Review of a nanobody against a Flavobacteriales thioredoxin domain-containing protein

The starting design is a 113-residue nanobody set against helices and loops of a thioredoxin domain-containing protein from a Flavobacteriales bacterium. All structures and binding outcomes here are computed predictions, and none comes from an assay.

Target sequence: MKHLFHLSALTLSLLFTACSSNAQQPSKSAPSPAATRIDVIQFHSEHRCETCLNIEAMTKEVLNTGFAVQMKDGTFTFRLVNVEEEANEKVAEEFGAYGTALFLHVHKNGKDEKIDLTEWAFMHASDAAAFKAELTQKLRAKL

Starting nanobody: QVQLVESGGGLVQPGRSLRLSCAASGYTFRIILMAWYRQAPGKQRELVASILDSGSTKYADSVKGRFTISRDNGKNTVYLQMNSLKPEDTAVYYCNVVQGNYWGQGTQVTVSS

A model of the two together, with the target as the first chain:
């Protein structure tokens, strides 16, 4: 009885300080095969119009202010792709983007979907509030 | 300054066809999105069809299967082929360049029953 008391006190003290700091084992949760990932991809040519630059700015604002958590954990990414650069030829061909475009590339439930937002983006580019609110809705609907 | 000139409107009987054209000039930028809108008397202007420089198109539900938008990027000219016209297609049709919000003067289409 007395010997068990000494072992319990010593082990409890050491274990509390050491085990509590082992929070780096989040790998306990296996990667979900249904984990959602959304790549927001803006394609452009070398020459960029003012509307094209405004679309980029509003898109980044939505992502960085409305989805900061998802941007940080990699659920959302943003890519800007110049289609005239040789290094980007393959990704431009994959999306059929031979000039200006805005896409969502959604990876969800083991499937992938390419959603062309280009027409929508240009139609709403002059109304920043509507653009941002609607883009927020489109992104949230794909989570 | 971008200028847009529509042509091809007219008076037709239901079930007939018209082809609208719109030529853009005076632009200093690559035109990405061109569109046709229409406005019937007493109604708001509505999108009919749009086309990207890539050739990708969109249509209002009321015109799908009847109307075809196309463009010649070399001439920056957009076309609207309107088949199987109905009285409810009666409107002034406007050409639009979304970048800079440029509009033509419009062309009247009248489908009389």
């Amino acid at each position: 009885m007395k010997h068990l008391f000494h072992l319990s006190a010593l082990t409890l003290s050491l274990l509390f300080t050491a085990c509590s700091s082992n929070a780096q084992q989040p790998s306990k949760s296996a990667p979900s095969p249904a984990a959602t990932r959304i790549d927001v991809i803006q394609f452009h040519s070398e020459h960029r119009c003012e509307t094209c630059l405004n679309i980029e700015a509003m898109t980044k604002e939505v992502l960085n202010t409305g989805f900061a958590v998802q941007m940080k954990d990699g659920t959302f990414t943003f890519r800007l792709v110049n289609v005239e650069e040789e290094a980007n030829e393959k990704v431009a061909e994959e999306f059929g983007a031979y000039g200006t475009a805005l896409f969502l590339h959604v990876h969800k439930n083991g499937k992938d979907e390419k959603i062309d937002l280009t027409e929508w983006a240009f139609m709403h580019a002059s109304d920043a509030a509507a653009f941002k609110a609607e883009l927020t809705q489109k992104l949230r609907a794909k989570l | 300054q971008v200028q847009l000139v529509e042509s091809g409107g007219g008076l037709v009987q239901p079930g007939r066809s018209l082809r609208l054209s719109c030529a853009a000039s005076g632009y200093t930028f690559r035109i990405i999105l061109m569109a046709w809108y229409r406005q019937a008397p007493g109604k708001q202007r509505e999108l009919v069809a749009s086309i990207l420089d890539s050739g990708s198109t969109k249509y209002a539900d009321s015109v799908k299967g009847r109307f075809t938008i196309s463009r010649d990027n070399g001439k920056n000219t957009v076309y609207l082929q309107m088949n199987s016209l109905k009285p409810e297609d009666t409107a002034v049709y406007y050409c639009n360049v979304v970048q800079g919000n440029y509009w033509g003067q419009g062309t009247q289409v009248t489908v009389s029953s």

Numbering is sequential along each chain, not by an antibody scheme, and residues belong to the binder unless marked as the target's. Much of the interface surrounds a helical stretch of the target. From CDR1, I32 lies against target T100 and F122, and L33 against target E119, F122 and M123. In CDR2, L52 covers target T118 and E119, and that glutamate takes a hydrogen bond from S50 and a salt bridge from K58. Framework L47 meets target M123. From CDR3, V98 rests on target F122 and M123, and Q99 on target C49 and F122.

1. The mutations are L33Q and S56E, and the predicted call is much weaker binding than the start. L33 normally sits against target E119, F122 and M123, while S56 grazes target D116. The mutant cannot be placed reliably. A polar amide may suit the hydrophobic patch poorly, and glutamate may repel the aspartate.

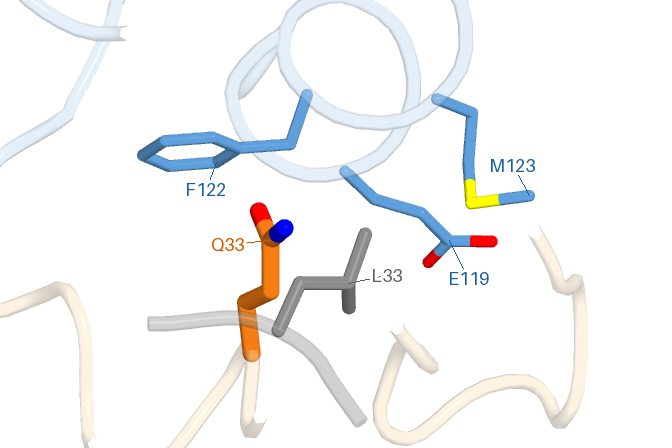
L33Q beside target E119, F122 and M123, with the old side chain gray, the new one orange and target residues blue. The close-ups each come from a single predicted structure, whose polar contacts are dashed; the text follows the consensus of the predictions, so the two can differ.

2. If V98P and Q99D are introduced, the computed verdict is severe impairment relative to the start. P98 keeps target M123 and D99 keeps target C49, but both lose target F122. Uncovering that aromatic ring plausibly accounts for the cost.

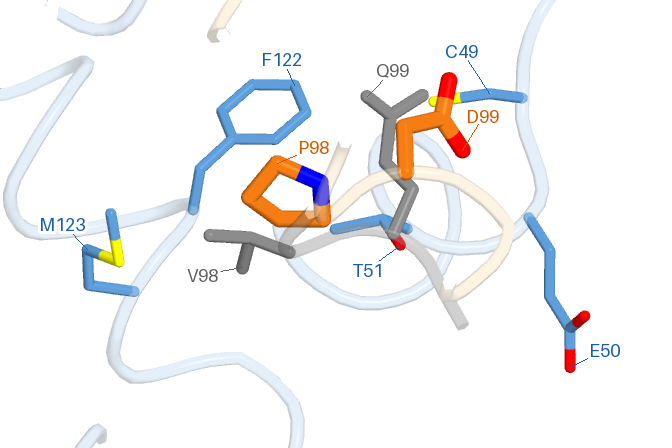
V98P and Q99D with target C49, T51, F122 and M123.

3. With L52F and K58I, predicted binding falls far below that of the start. No dependable pose emerges. Isoleucine cannot reproduce the salt bridge from K58 to target E119, and phenylalanine may be too bulky where L52 fits against target T118 and E119.

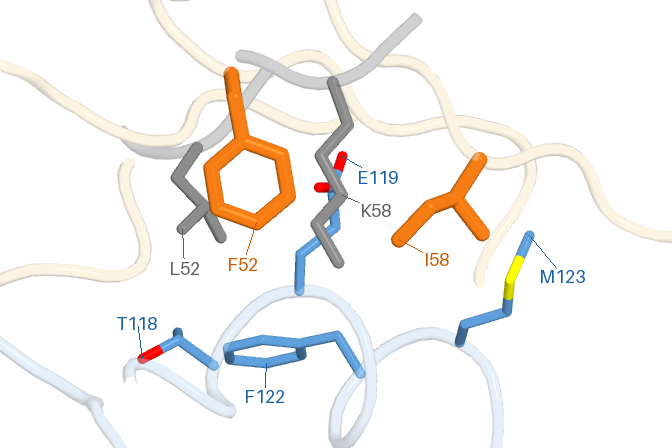
L52F and K58I with target T118, E119, F122 and M123.

4. As I read the prediction, F29Y with S56L is a gain for binding over the start. F29 has no steady partner, whereas Y29 rests on target C49. L56 lies against target D116, which serine only brushes. Elsewhere, R30 picks up target Y98 and I32 adds target G99. Broader packing probably helps, though neither mutation can be credited alone. Both carry forward in the best design so far.

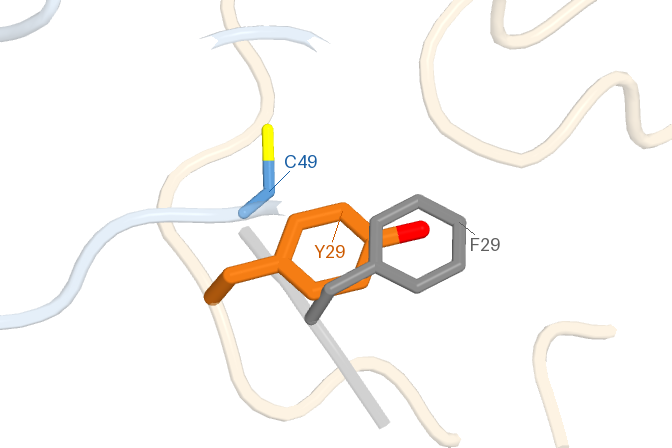
F29Y beside target C49.

5. R30E with Q99D is expected to be a large setback from mutant 4. E30 gives up arginine's packing on target Y98 and only skims target S45 and G99, while I32 loses target G99. D99 keeps target C49 and hydrogen-bonds to the backbone and side chain of target T51, but again leaves target F122. The new bonds apparently cannot repay the lost packing.

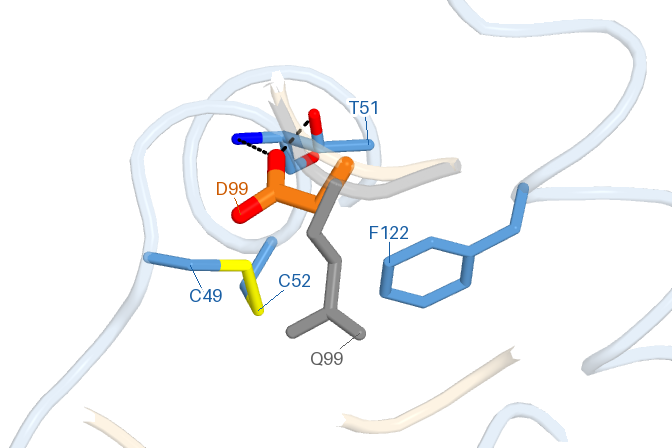
Q99D with target C49, T51, C52 and F122.

6. For S54G with G100N, the predicted call is sharply reduced binding against mutant 4. Position 54 shifts its faint contact from target G96 to Y98, position 100 stays marginal to target T51, and L56 comes away from target D116. These modest changes do not readily explain so large a drop.

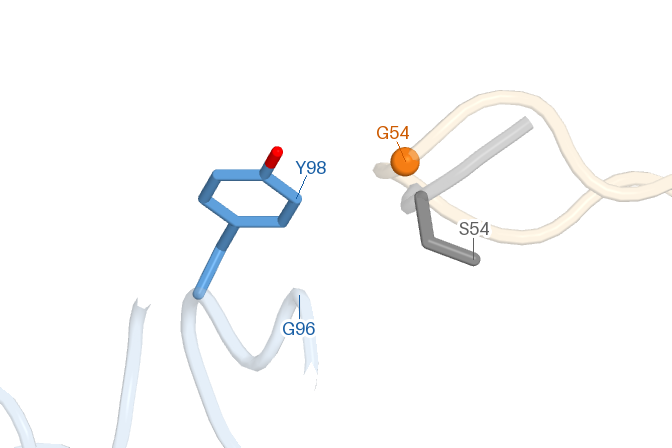
S54G with target G96 and Y98.

7. If R30I and S50L enter mutant 4, the modelled verdict is a major impairment, with no trustworthy pose. Leucine cannot make the hydrogen bond that S50 offers target E119, and the shorter, branched isoleucine may not reach target Y98 as R30 does.

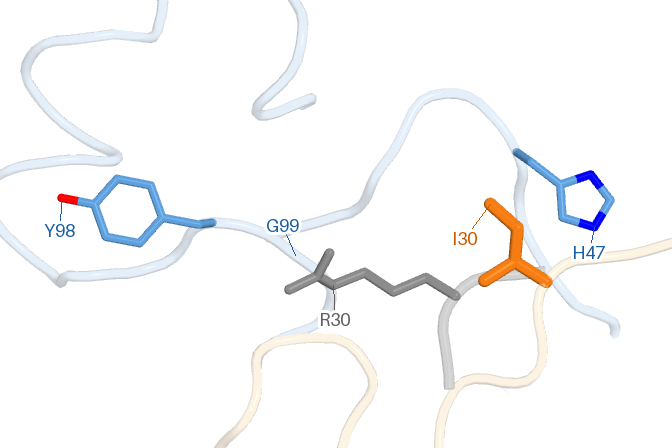
R30I with target H47, Y98 and G99.

8. With D53S and V98P, computed binding goes down steeply from mutant 4. D53 only grazes target G99, whereas V98 sits on target F122 and M123. The new placement is uncertain. Proline, also present in mutant 2, may distort CDR3, but it is never tested alone.

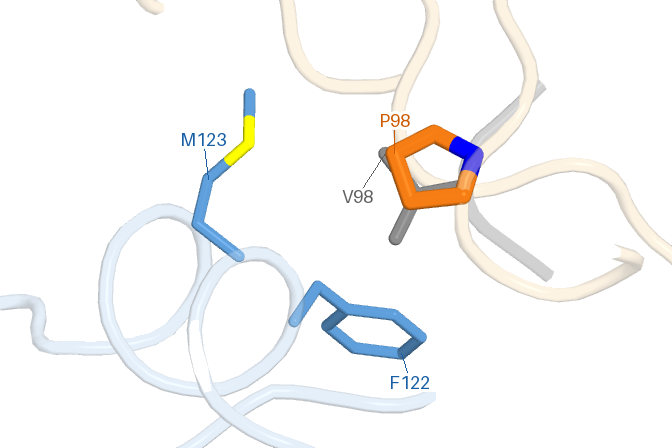
V98P laid onto the earlier design's pose, beside target F122 and M123.

9. The way I see it, I32L with S50D is a heavy predicted loss against mutant 4. The pose is unresolved, but aspartate would put a negative charge where serine bonds to acidic target E119. Leucine's different branching may also spoil the fit of I32 against target G99, T100 and F122.

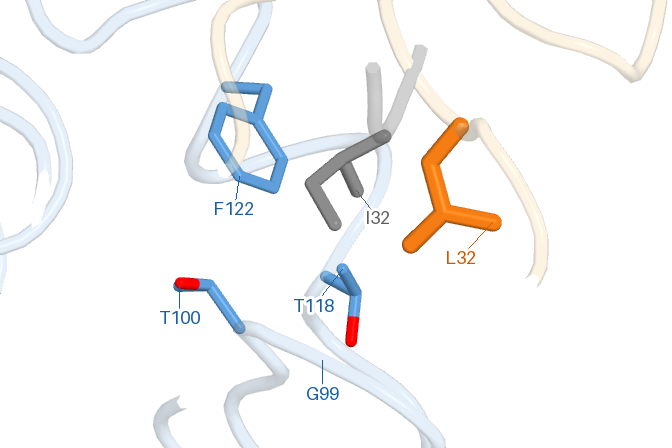
I32L with target G99, T100, T118 and F122.

10. I32T with L52E is predicted to be a serious setback from mutant 4, and its contacts cannot be assigned reliably. Threonine offers less hydrophobic surface than I32 does to target F122. Glutamate probably brings repulsion where L52 lies against target T118 and E119.

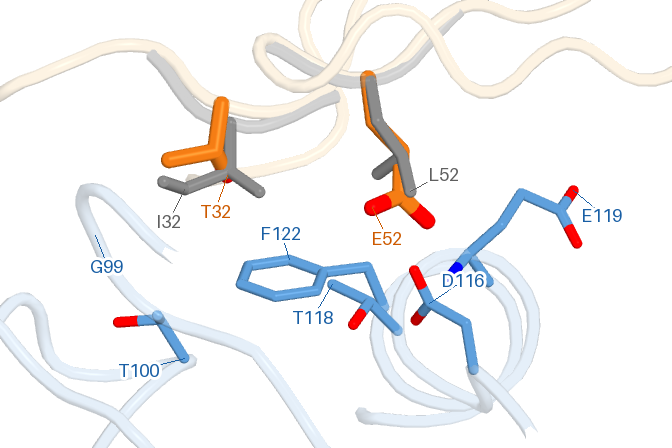
I32T and L52E laid onto the earlier design's pose, with target T100, T118, E119 and F122.

11. Here the mutations are R30E and L52F, and the predicted call is far weaker binding than mutant 4. No convincing pose shows what becomes of R30's contact with target Y98 or L52's with target T118 and E119. Charge reversal and added bulk are both suspects, since each mutation also appears in an earlier losing pair.

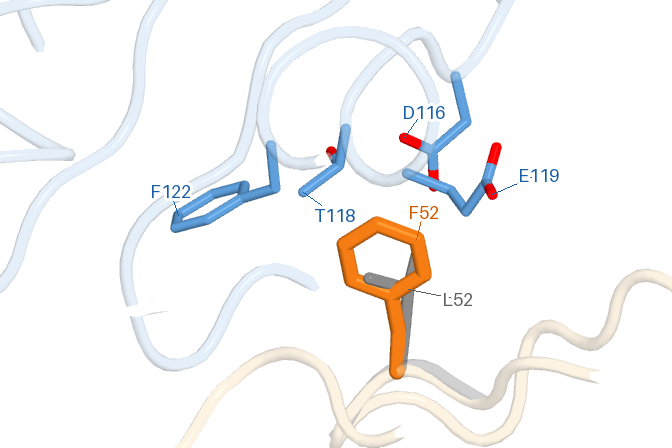
L52F laid onto the earlier design's pose, with target D116, T118, E119 and F122.

12. If D53L and L56N are introduced, the expected verdict is severe impairment relative to mutant 4. The complex is too uncertain to read. Asparagine may forfeit leucine's packing on target D116, while D53, only lightly touching target G99, could matter for the shape of CDR2.

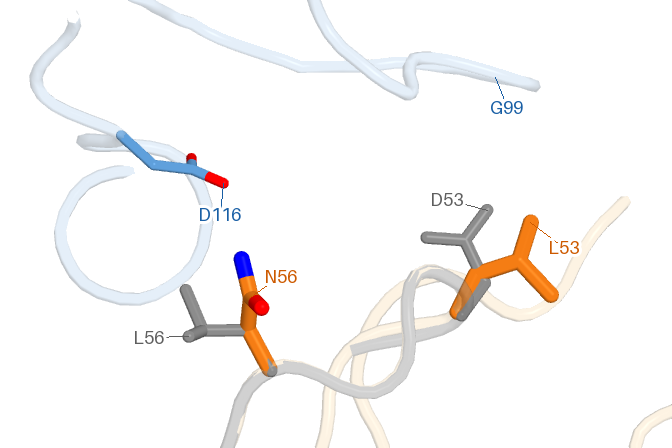
D53L and L56N laid onto the earlier design's pose, with target G99 and D116.

13. With I32M and L33N, predicted binding drops far below that of mutant 4. I32 and L33 both lean on target F122, and L33 also covers target E119 and M123. With no reliable pose, I can only infer that a flexible methionine and a short, polar asparagine fit this surface less well.

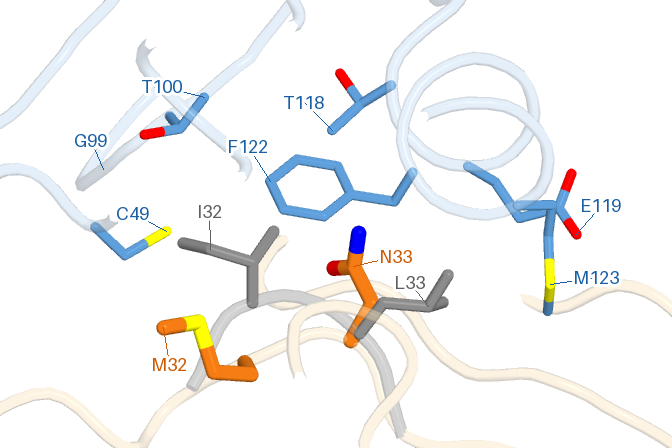
I32M and L33N laid onto the earlier design's pose, with target T100, E119, F122 and M123.

14. As I read it, T28V with L56M is a predicted gain over mutant 4. T28 has no steady contact, whereas V28 brushes target H47. M56 keeps leucine's place on target D116, and Y29 gains target R48. CDR1 may settle closer to this target loop, though the mutations' shares are unknown. Both carry forward in the best design so far.

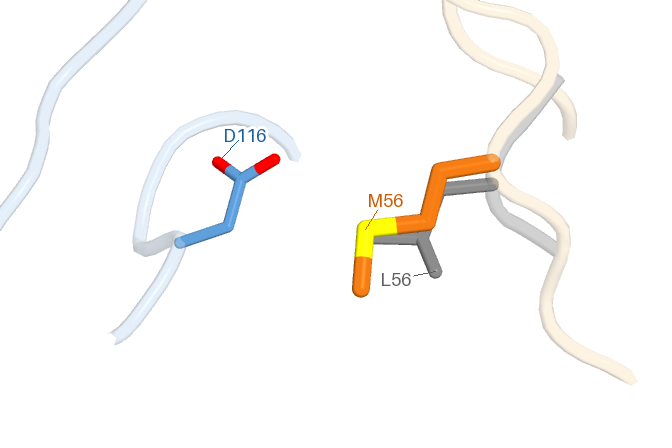
L56M beside target D116.

15. Y27M with I32Y is expected to be a large setback from mutant 14. Y27 only skims target C49, while I32 nestles against target G99, T100 and F122. The mutant has no dependable placement. Tyrosine may be too large at 32, and losing the ring at 27 could alter CDR1.

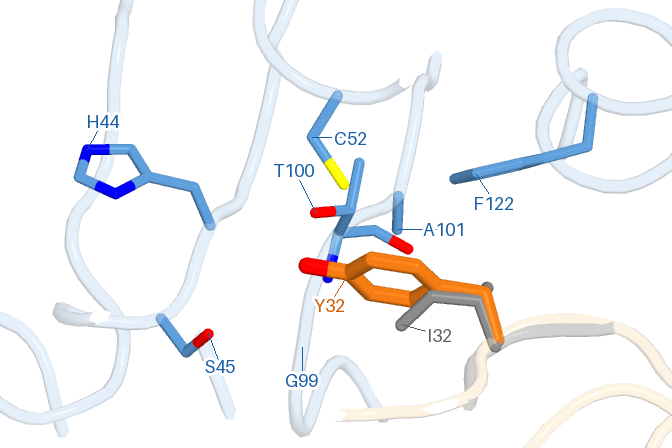
I32Y laid onto the earlier design's pose, with target residues including G99, T100 and F122.

The best design overall is mutant 14, carrying T28V, F29Y and S56M relative to the start. Its predicted binding is far better than the starting design's, and its interface is modelled with confidence.

Final nanobody: QVQLVESGGGLVQPGRSLRLSCAASGYVYRIILMAWYRQAPGKQRELVASILDSGMTKYADSVKGRFTISRDNGKNTVYLQMNSLKPEDTAVYYCNVVQGNYWGQGTQVTVSS

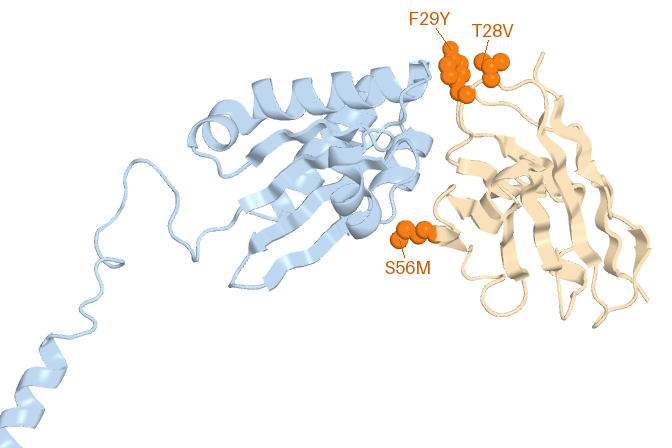
The whole final complex, with the target pale blue, the binder pale orange and side chains that differ from the start as orange spheres.

The predictions favor aliphatic side chains around target T118, E119, F122 and M123, supplied by I32, L33, L47, L52 and V98. K58 provides a positive partner for target E119, and neutral Q99 spans target C49 and F122. The hydrogen bond from S50 is not among the final contacts, although both pairs replacing that serine fare poorly.

The predicted gains come at the edges. They favor tyrosine at 29 against target H47, R48 and C49, with valine beside it at 28, and leucine or methionine at 56 against target D116. Arginine at 30 is worth keeping, since it lies on target Y98 and hydrogen-bonds to its backbone.

The predictions disfavor acidic residues at 30, 50, 52, 56 and 99, polar amides at 33, phenylalanine at 52, proline at 98 and every replacement tried at 32. All mutations come in pairs, so each warning is an inference. The favored binder keeps target F122 and M123 covered, keeps a positive charge by target E119 and extends its packing at the rim.